Client: A lone arginine sits on a loop at this site on TusB, a sulfurtransferase complex subunit from Bowmanella denitrificans.

Target sequence: MILHLLRSSPFTTLDIGQSLALMDQDDGLLLMQDAVYAIQGQGQSWFEQLQQRQGIYILKEDMQARGLSHCPGFIEQVDYSKFVTLTLTFDQVVTW

Starting binder: SRRRRQRYQRFFLRAALRAIEAGNPLAPLLADIAVGIPDPDDEMIEDMSEIADEIERNGTLSPASEEKLRELHRRYRRENQ

What surrounds it?

Consultant: Beside that arginine, Arg7, the target offers strand residues including Leu5, Val93 and Thr95, and a helix running from Tyr80 to Leu88. The binder meets them with its first two helices. All structures and outcomes here are model predictions, so experiments could disagree.

Client: The first step changes the binder's isoleucine 20 to tyrosine. In helix 1, it rests against target Ser81 and Val84.

Consultant: That is predicted to impair binding. The ring reaches Tyr80 but leaves Val84, which probably suits a branched aliphatic side chain better.

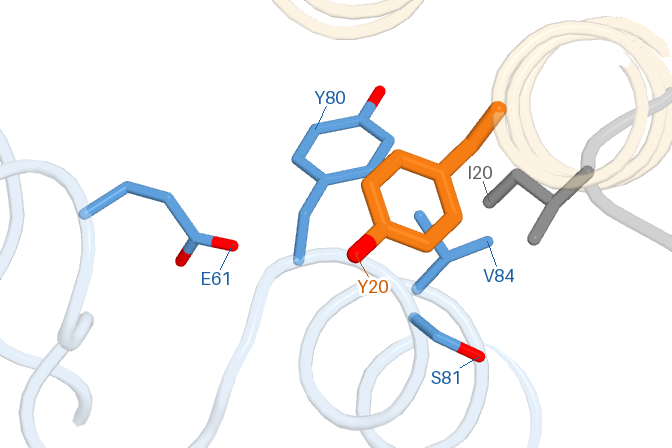
Isoleucine 20 to tyrosine near target Tyr80, Ser81 and Val84, with the old side chain gray, the new orange and target residues blue. Here and below, any dashes link polar atoms that lie close in one sampled model; the description keeps to bonds found in a majority of the models.

Client: What about proline 40 to leucine, in a binder loop with no lasting target contact?

Consultant: It is expected to help, and becomes the baseline. Leu40 makes no lasting contact either, but binder Gln9, Leu13 and Val35 gain target Val93, Thr87 and Met32, respectively. Removing proline may let the helices settle differently.

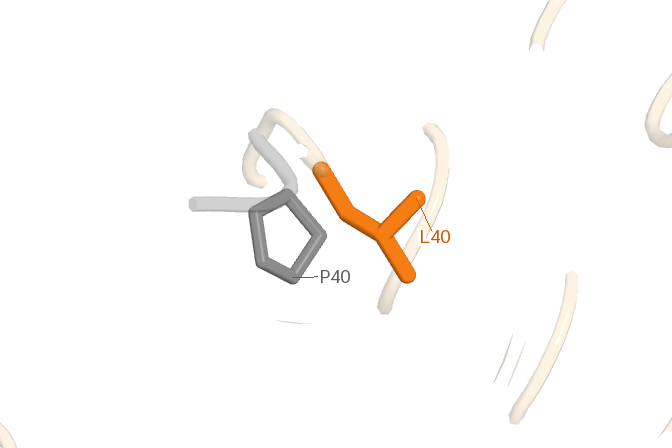
Proline 40 to leucine, with the old binder laid onto the new pose and no target residue close enough to draw.

Client: Next come leucine 13 to tyrosine, alanine 31 to leucine and aspartate 39 to glycine. Leu13 touches target Thr87 and Leu88; in helix 2, Ala31 meets target Tyr80 and Asp39 forms a salt bridge with Arg7.

Consultant: Together they are expected to hurt badly. No reliable bound arrangement emerges. Glycine cannot form the salt bridge, but any of the replacements could be responsible.

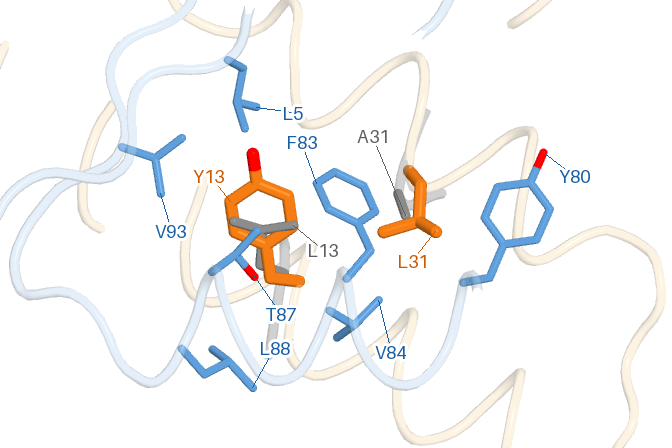
Leucine 13 to tyrosine and alanine 31 to leucine, near target Tyr80, Phe83, Thr87 and Leu88.

Client: And from those same contacts, leucine 13 to phenylalanine with aspartate 39 to glutamate?

Consultant: The pair is predicted to improve binding greatly and is carried forward. Phe13 adds target Phe83 to Thr87 and Leu88, while Glu39 keeps the salt bridge. Binder Arg14 loses Leu88. Fuller nonpolar packing by the ring is a plausible reason, though neither change is isolated.

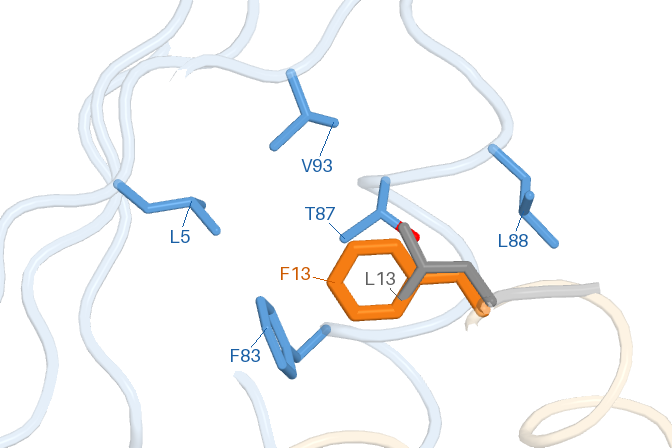
Leucine 13 to phenylalanine beside target Phe83, Thr87 and Leu88.

Client: Now alanine 16 to aspartate, leucine 17 to tyrosine and proline 28 to isoleucine. They touch target Val84, Leu88 and Tyr80, respectively.

Consultant: These are predicted to impair binding severely, leaving no trustworthy placement. Burying a charge against Val84 could be costly, but the other replacements may contribute.

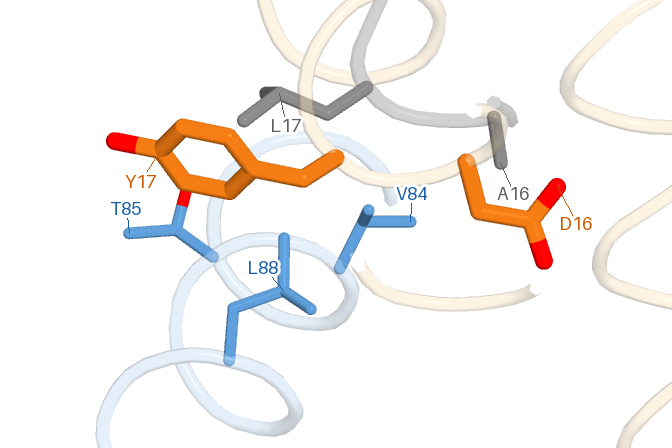
Leucine 17 to tyrosine and alanine 16 to aspartate, laid onto the earlier pose near target Val84, Thr85 and Leu88.

Client: How about leucine 17 to glutamine, glutamate 39 to aspartate and aspartate 53 to arginine? Leu17 meets target Leu88, Glu39 pairs with Arg7, and Asp53, in helix 3, has no steady contact.

Consultant: Predicted binding is about unchanged, so the baseline stays. Gln17 still meets Leu88, Asp39 holds the bridge and Arg53 stays clear. Either acid seems adequate, which points toward Phe13 as the source of the earlier gain.

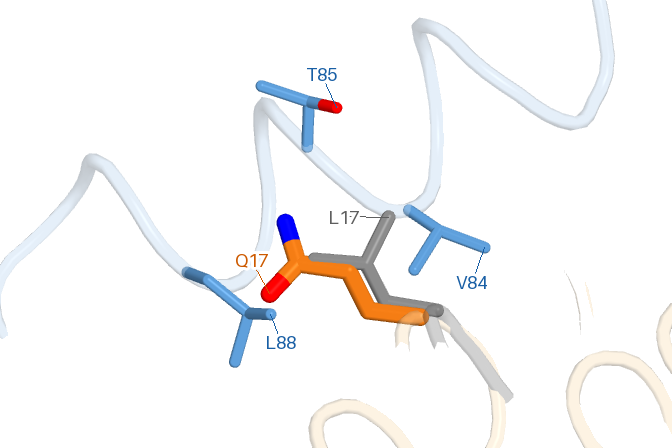
Leucine 17 to glutamine near target Val84, Thr85 and Leu88.

Client: Then alanine 31 to isoleucine, aspartate 32 to glutamate and isoleucine 45 to leucine. Ala31 touches target Tyr80, Asp32 grazes Gln33 and Tyr80, and Ile45, in helix 3, is off the interface.

Consultant: This set is expected to help and becomes the baseline. Ile31 spans target Tyr80, Phe83 and Val84, Glu32 only brushes Gln33, and Leu45 stays away. Better filling of that hydrophobic patch is the likeliest explanation, though the credit cannot be separated.

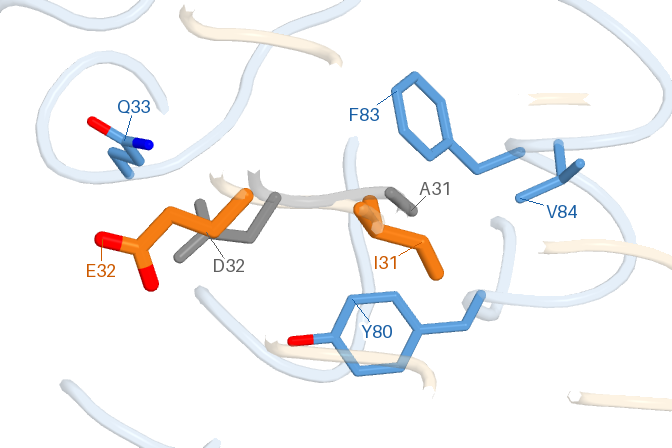
Alanine 31 to isoleucine and aspartate 32 to glutamate, near target Gln33, Tyr80, Phe83 and Val84.

Client: What of glutamine 9 to glutamate and arginine 14 to tryptophan? In helix 1, Gln9 lies against target Val93 and hydrogen-bonds to Thr95, while Arg14 now touches Leu88.

Consultant: They are expected to hurt considerably. Glu9 loses the hydrogen bond and hardly reaches Val93, perhaps because it lacks the amide's donor group. Trp14 keeps Leu88, but binder Arg10 loses its packing there and Pro38 leaves Thr95.

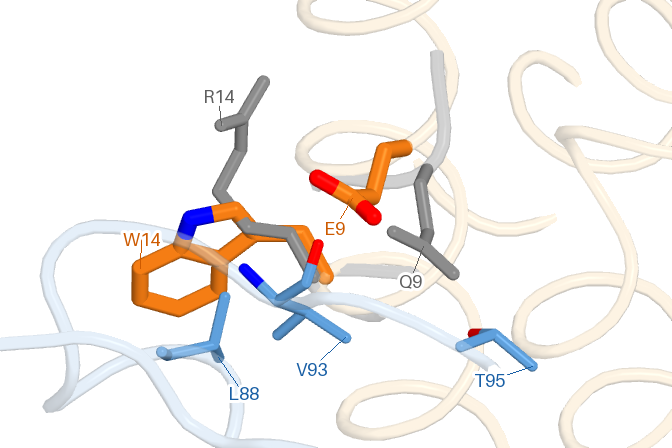
Glutamine 9 to glutamate and arginine 14 to tryptophan, near target Leu88, Val93 and Thr95.

Client: In helix 2, take proline 28 to leucine, isoleucine 31 to valine and proline 38 to isoleucine. Pro28 touches target Tyr80, Ile31 covers Tyr80, Phe83 and Val84, and Pro38 meets Thr95.

Consultant: Binding is predicted to be strongly impaired. Leu28 keeps Tyr80, but Val31 loses Val84, Ile38 only skims Arg7 and Thr95, and binder Ile20 leaves Tyr80. The shorter valine may underfill the patch, and replacing the prolines may reshape the helix.

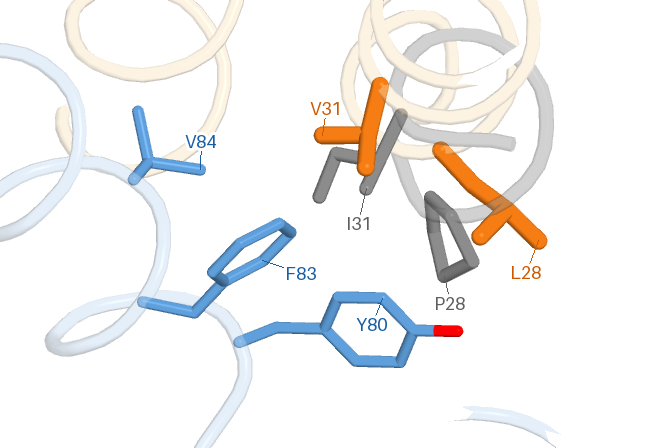
Isoleucine 31 to valine and proline 28 to leucine, beside target Tyr80, Phe83 and Val84.

Client: And glutamine 6 to glutamate, glutamate 32 to glycine and glutamate 39 to arginine? Gln6 brushes target Gln92 and Val93, Glu32 brushes Gln33, and Glu39 bridges to Arg7.

Consultant: That is expected to hurt greatly. Glu6 and Gly32 lose touch, and Arg39 puts positive charge beside Arg7. Binder Arg10 gains a hydrogen bond to Thr87's backbone, but Pro28 leaves Tyr80, and Val35 loses Leu5 and its backbone bond to Thr95. Repulsion plausibly dislodges helix 2.

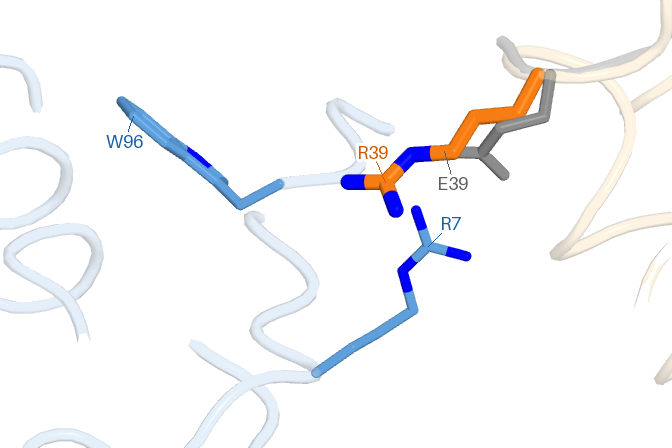
Glutamate 39 to arginine near target Arg7 and Trp96.

Client: Consider leucine 17 to glutamine, valine 35 to alanine and glutamate 39 to aspartate. Leu17 touches target Val84 and Leu88, and Glu39 pairs with Arg7. Val35 contacts Leu5, Arg7, Met32 and Phe83, its backbone bonding to Thr95.

Consultant: Little change in binding is expected, and the baseline stands. Gln17 and Asp39 preserve their contacts. Ala35 retains only Met32 and the backbone bond, and binder Ile20 leaves Tyr80. That bond may matter more than valine's bulk.

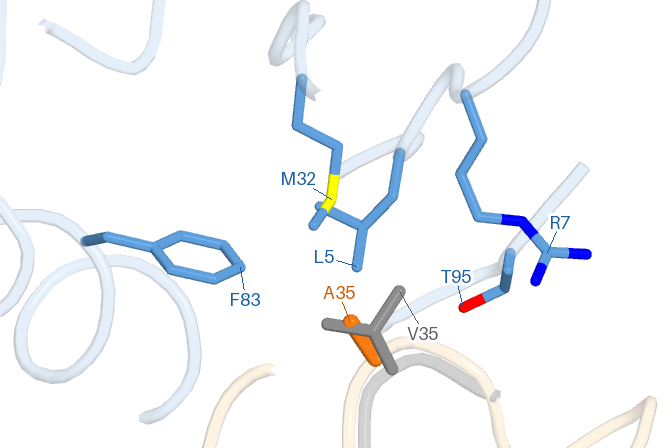
Valine 35 to alanine among target Leu5, Arg7, Met32, Phe83 and Thr95.

Client: What about glutamine 9 to leucine with isoleucine 20 to histidine? Gln9 engages target Val93 and Thr95, and Ile20 covers Tyr80, Ser81 and Val84.

Consultant: The pair is predicted to impair binding sharply. Leu9 keeps Val93 but cannot hydrogen-bond through its side chain, and His20 keeps only Tyr80. Binder Gln6 gains Gln92, while Phe13 loses Leu88 and Ala16 loses Val84, suggesting that helix 1 sits less snugly.

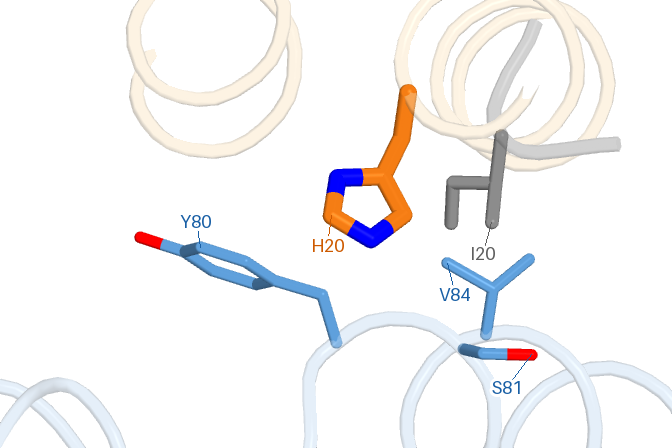
Isoleucine 20 to histidine beside target Tyr80, Ser81 and Val84.

Client: Next are phenylalanine 13 to tyrosine, leucine 17 to tyrosine and isoleucine 31 to serine. Between them they cover target Tyr80, Phe83, Val84, Thr87 and Leu88.

Consultant: They are expected to hurt severely, and no dependable complex is predicted. Each adds a hydroxyl to a largely nonpolar interface, which may be costly to bury.

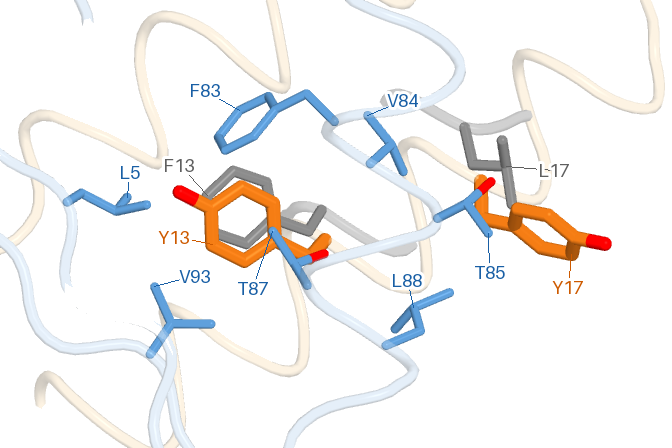
Phenylalanine 13 to tyrosine and leucine 17 to tyrosine, near target Phe83, Val84, Thr87 and Leu88.

Client: And phenylalanine 13 to histidine alone, where the ring meets target Phe83, Thr87 and Leu88?

Consultant: It is predicted to impair binding heavily. His13 keeps those neighbors and even hydrogen-bonds to Thr87, so the contacts alone don't explain it. Presumably that bond cannot repay taking a polar ring out of water.

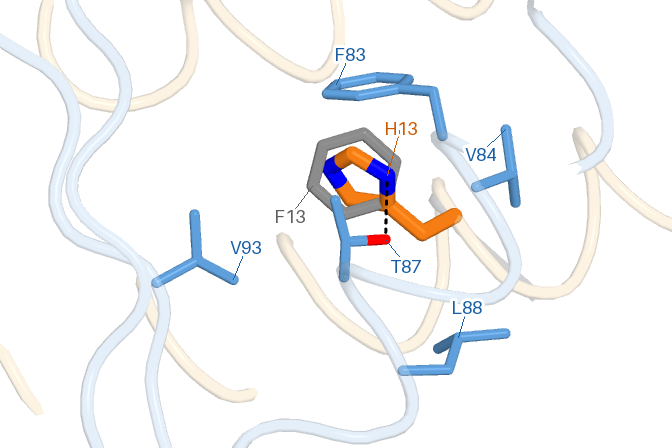
Phenylalanine 13 to histidine beside target Phe83, Thr87 and Leu88.

Client: Now arginine 14 to lysine, valine 35 to isoleucine and glutamate 39 to arginine. Arg14 touches target Leu88, Val35 nestles by Leu5, Arg7, Met32, Phe83 and Thr95, and Glu39 bridges to Arg7.

Consultant: This is expected to hurt a great deal. Lys14 keeps Leu88, but Ile35 retains only Arg7 and Met32, and Arg39 again faces a like charge. Binder Gln9 and Pro38 also lose their hold on Thr95, and Ile20 leaves Val84. Repulsion and crowding could both contribute.

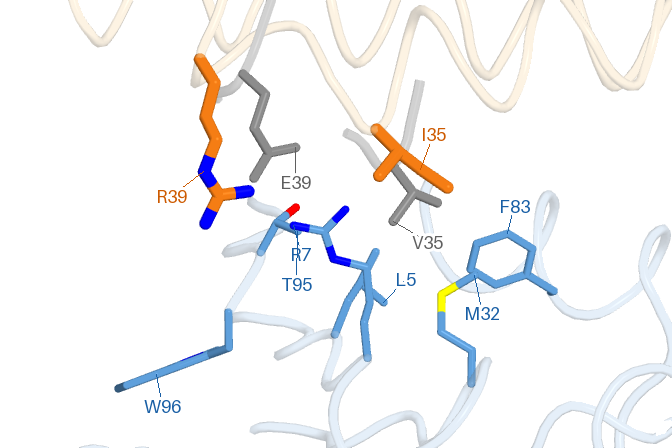
Valine 35 to isoleucine and glutamate 39 to arginine, near target Leu5, Arg7, Met32 and Thr95.

Client: How about arginine 10 to histidine, leucine 17 to glutamine and glycine 36 to alanine? Arg10 rests on target Leu88 and hydrogen-bonds to the backbone of Leu88 and Phe90. Leu17 meets Val84 and Leu88, and Gly36 grazes Arg7.

Consultant: These are predicted to impair binding markedly. His10 loses the backbone bonds and just brushes Leu88, Gln17 holds its contacts, and Ala36 leaves Arg7. Binder Gln9's bond to Thr95 goes, as does packing by Ala16 and Pro38. Since Gln17 is tolerated in other steps, suspicion falls on His10 or Ala36.

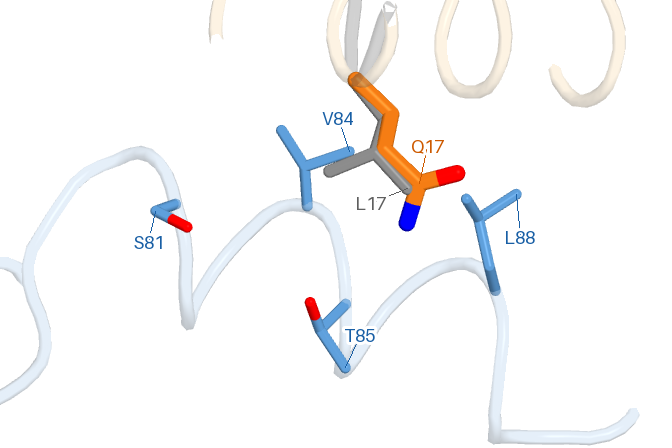
Leucine 17 to glutamine near target Val84, Thr85 and Leu88.

Client: And arginine 10 to leucine, phenylalanine 13 to asparagine and arginine 14 to glutamine? All touch target Leu88, with Arg10 also bonding to the backbone and Phe13 meeting Phe83 and Thr87.

Consultant: The set is expected to hurt substantially. Leu10 forfeits the backbone bonds, Asn13 bonds to Thr87 but loses Phe83, and Gln14 keeps Leu88. Binder Gln6 gains Gln92, while Gln9 loses its Thr95 bond and Ile20 leaves Val84. Helix 1 probably loses both polar and hydrophobic anchoring.

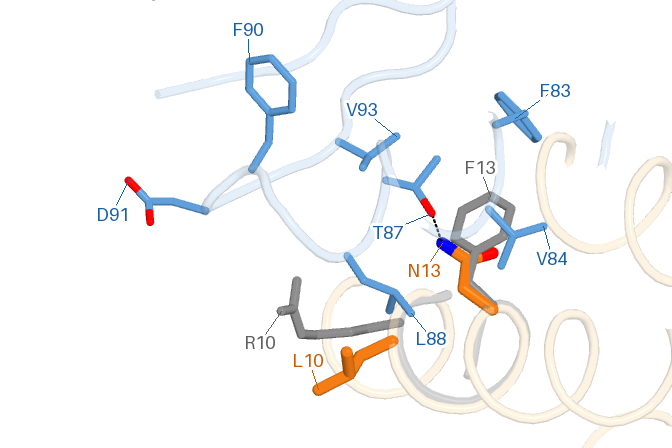
Phenylalanine 13 to asparagine and arginine 10 to leucine, near target Phe83, Thr87, Leu88 and Phe90.

Client: Which design comes out best?

Consultant: The baseline carrying Phe13, Ile31, Glu32, Glu39, Leu40 and Leu45. It is predicted to bind far better than the start, with a confidently modelled interface.

Final binder: SRRRRQRYQRFFFRAALRAIEAGNPLAPLLIEIAVGIPELDDEMLEDMSEIADEIERNGTLSPASEEKLRELHRRYRRENQ

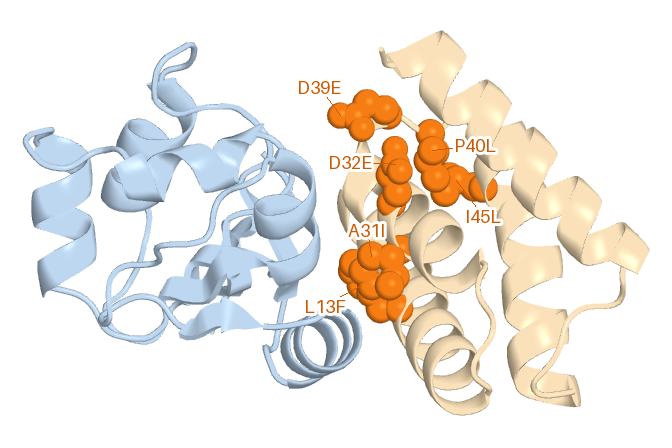
The final complex, with the target pale blue, the binder pale orange and side chains that differ from the start as orange spheres.

Client: So what does this target want from a binder?

Consultant: The predictions favor nonpolar cover for its helix: phenylalanine at binder position 13 against Phe83, Thr87 and Leu88, and isoleucines at 20 and 31 around Tyr80 and Val84. Around that core, they favor Arg10 bonding to the target backbone, Gln9 bonding to Thr95, and either acid at 39 facing Arg7. Position 35 seems to suit valine or alanine with its backbone bond intact, 17 accepts leucine or glutamine, and leucine beats proline at 40.

They disfavor histidine at 13 and tyrosine at 20. With less certainty, because these come in combinations, they also argue against other polar side chains in the core, positive charge at 39, and replacing Pro28 or Pro38.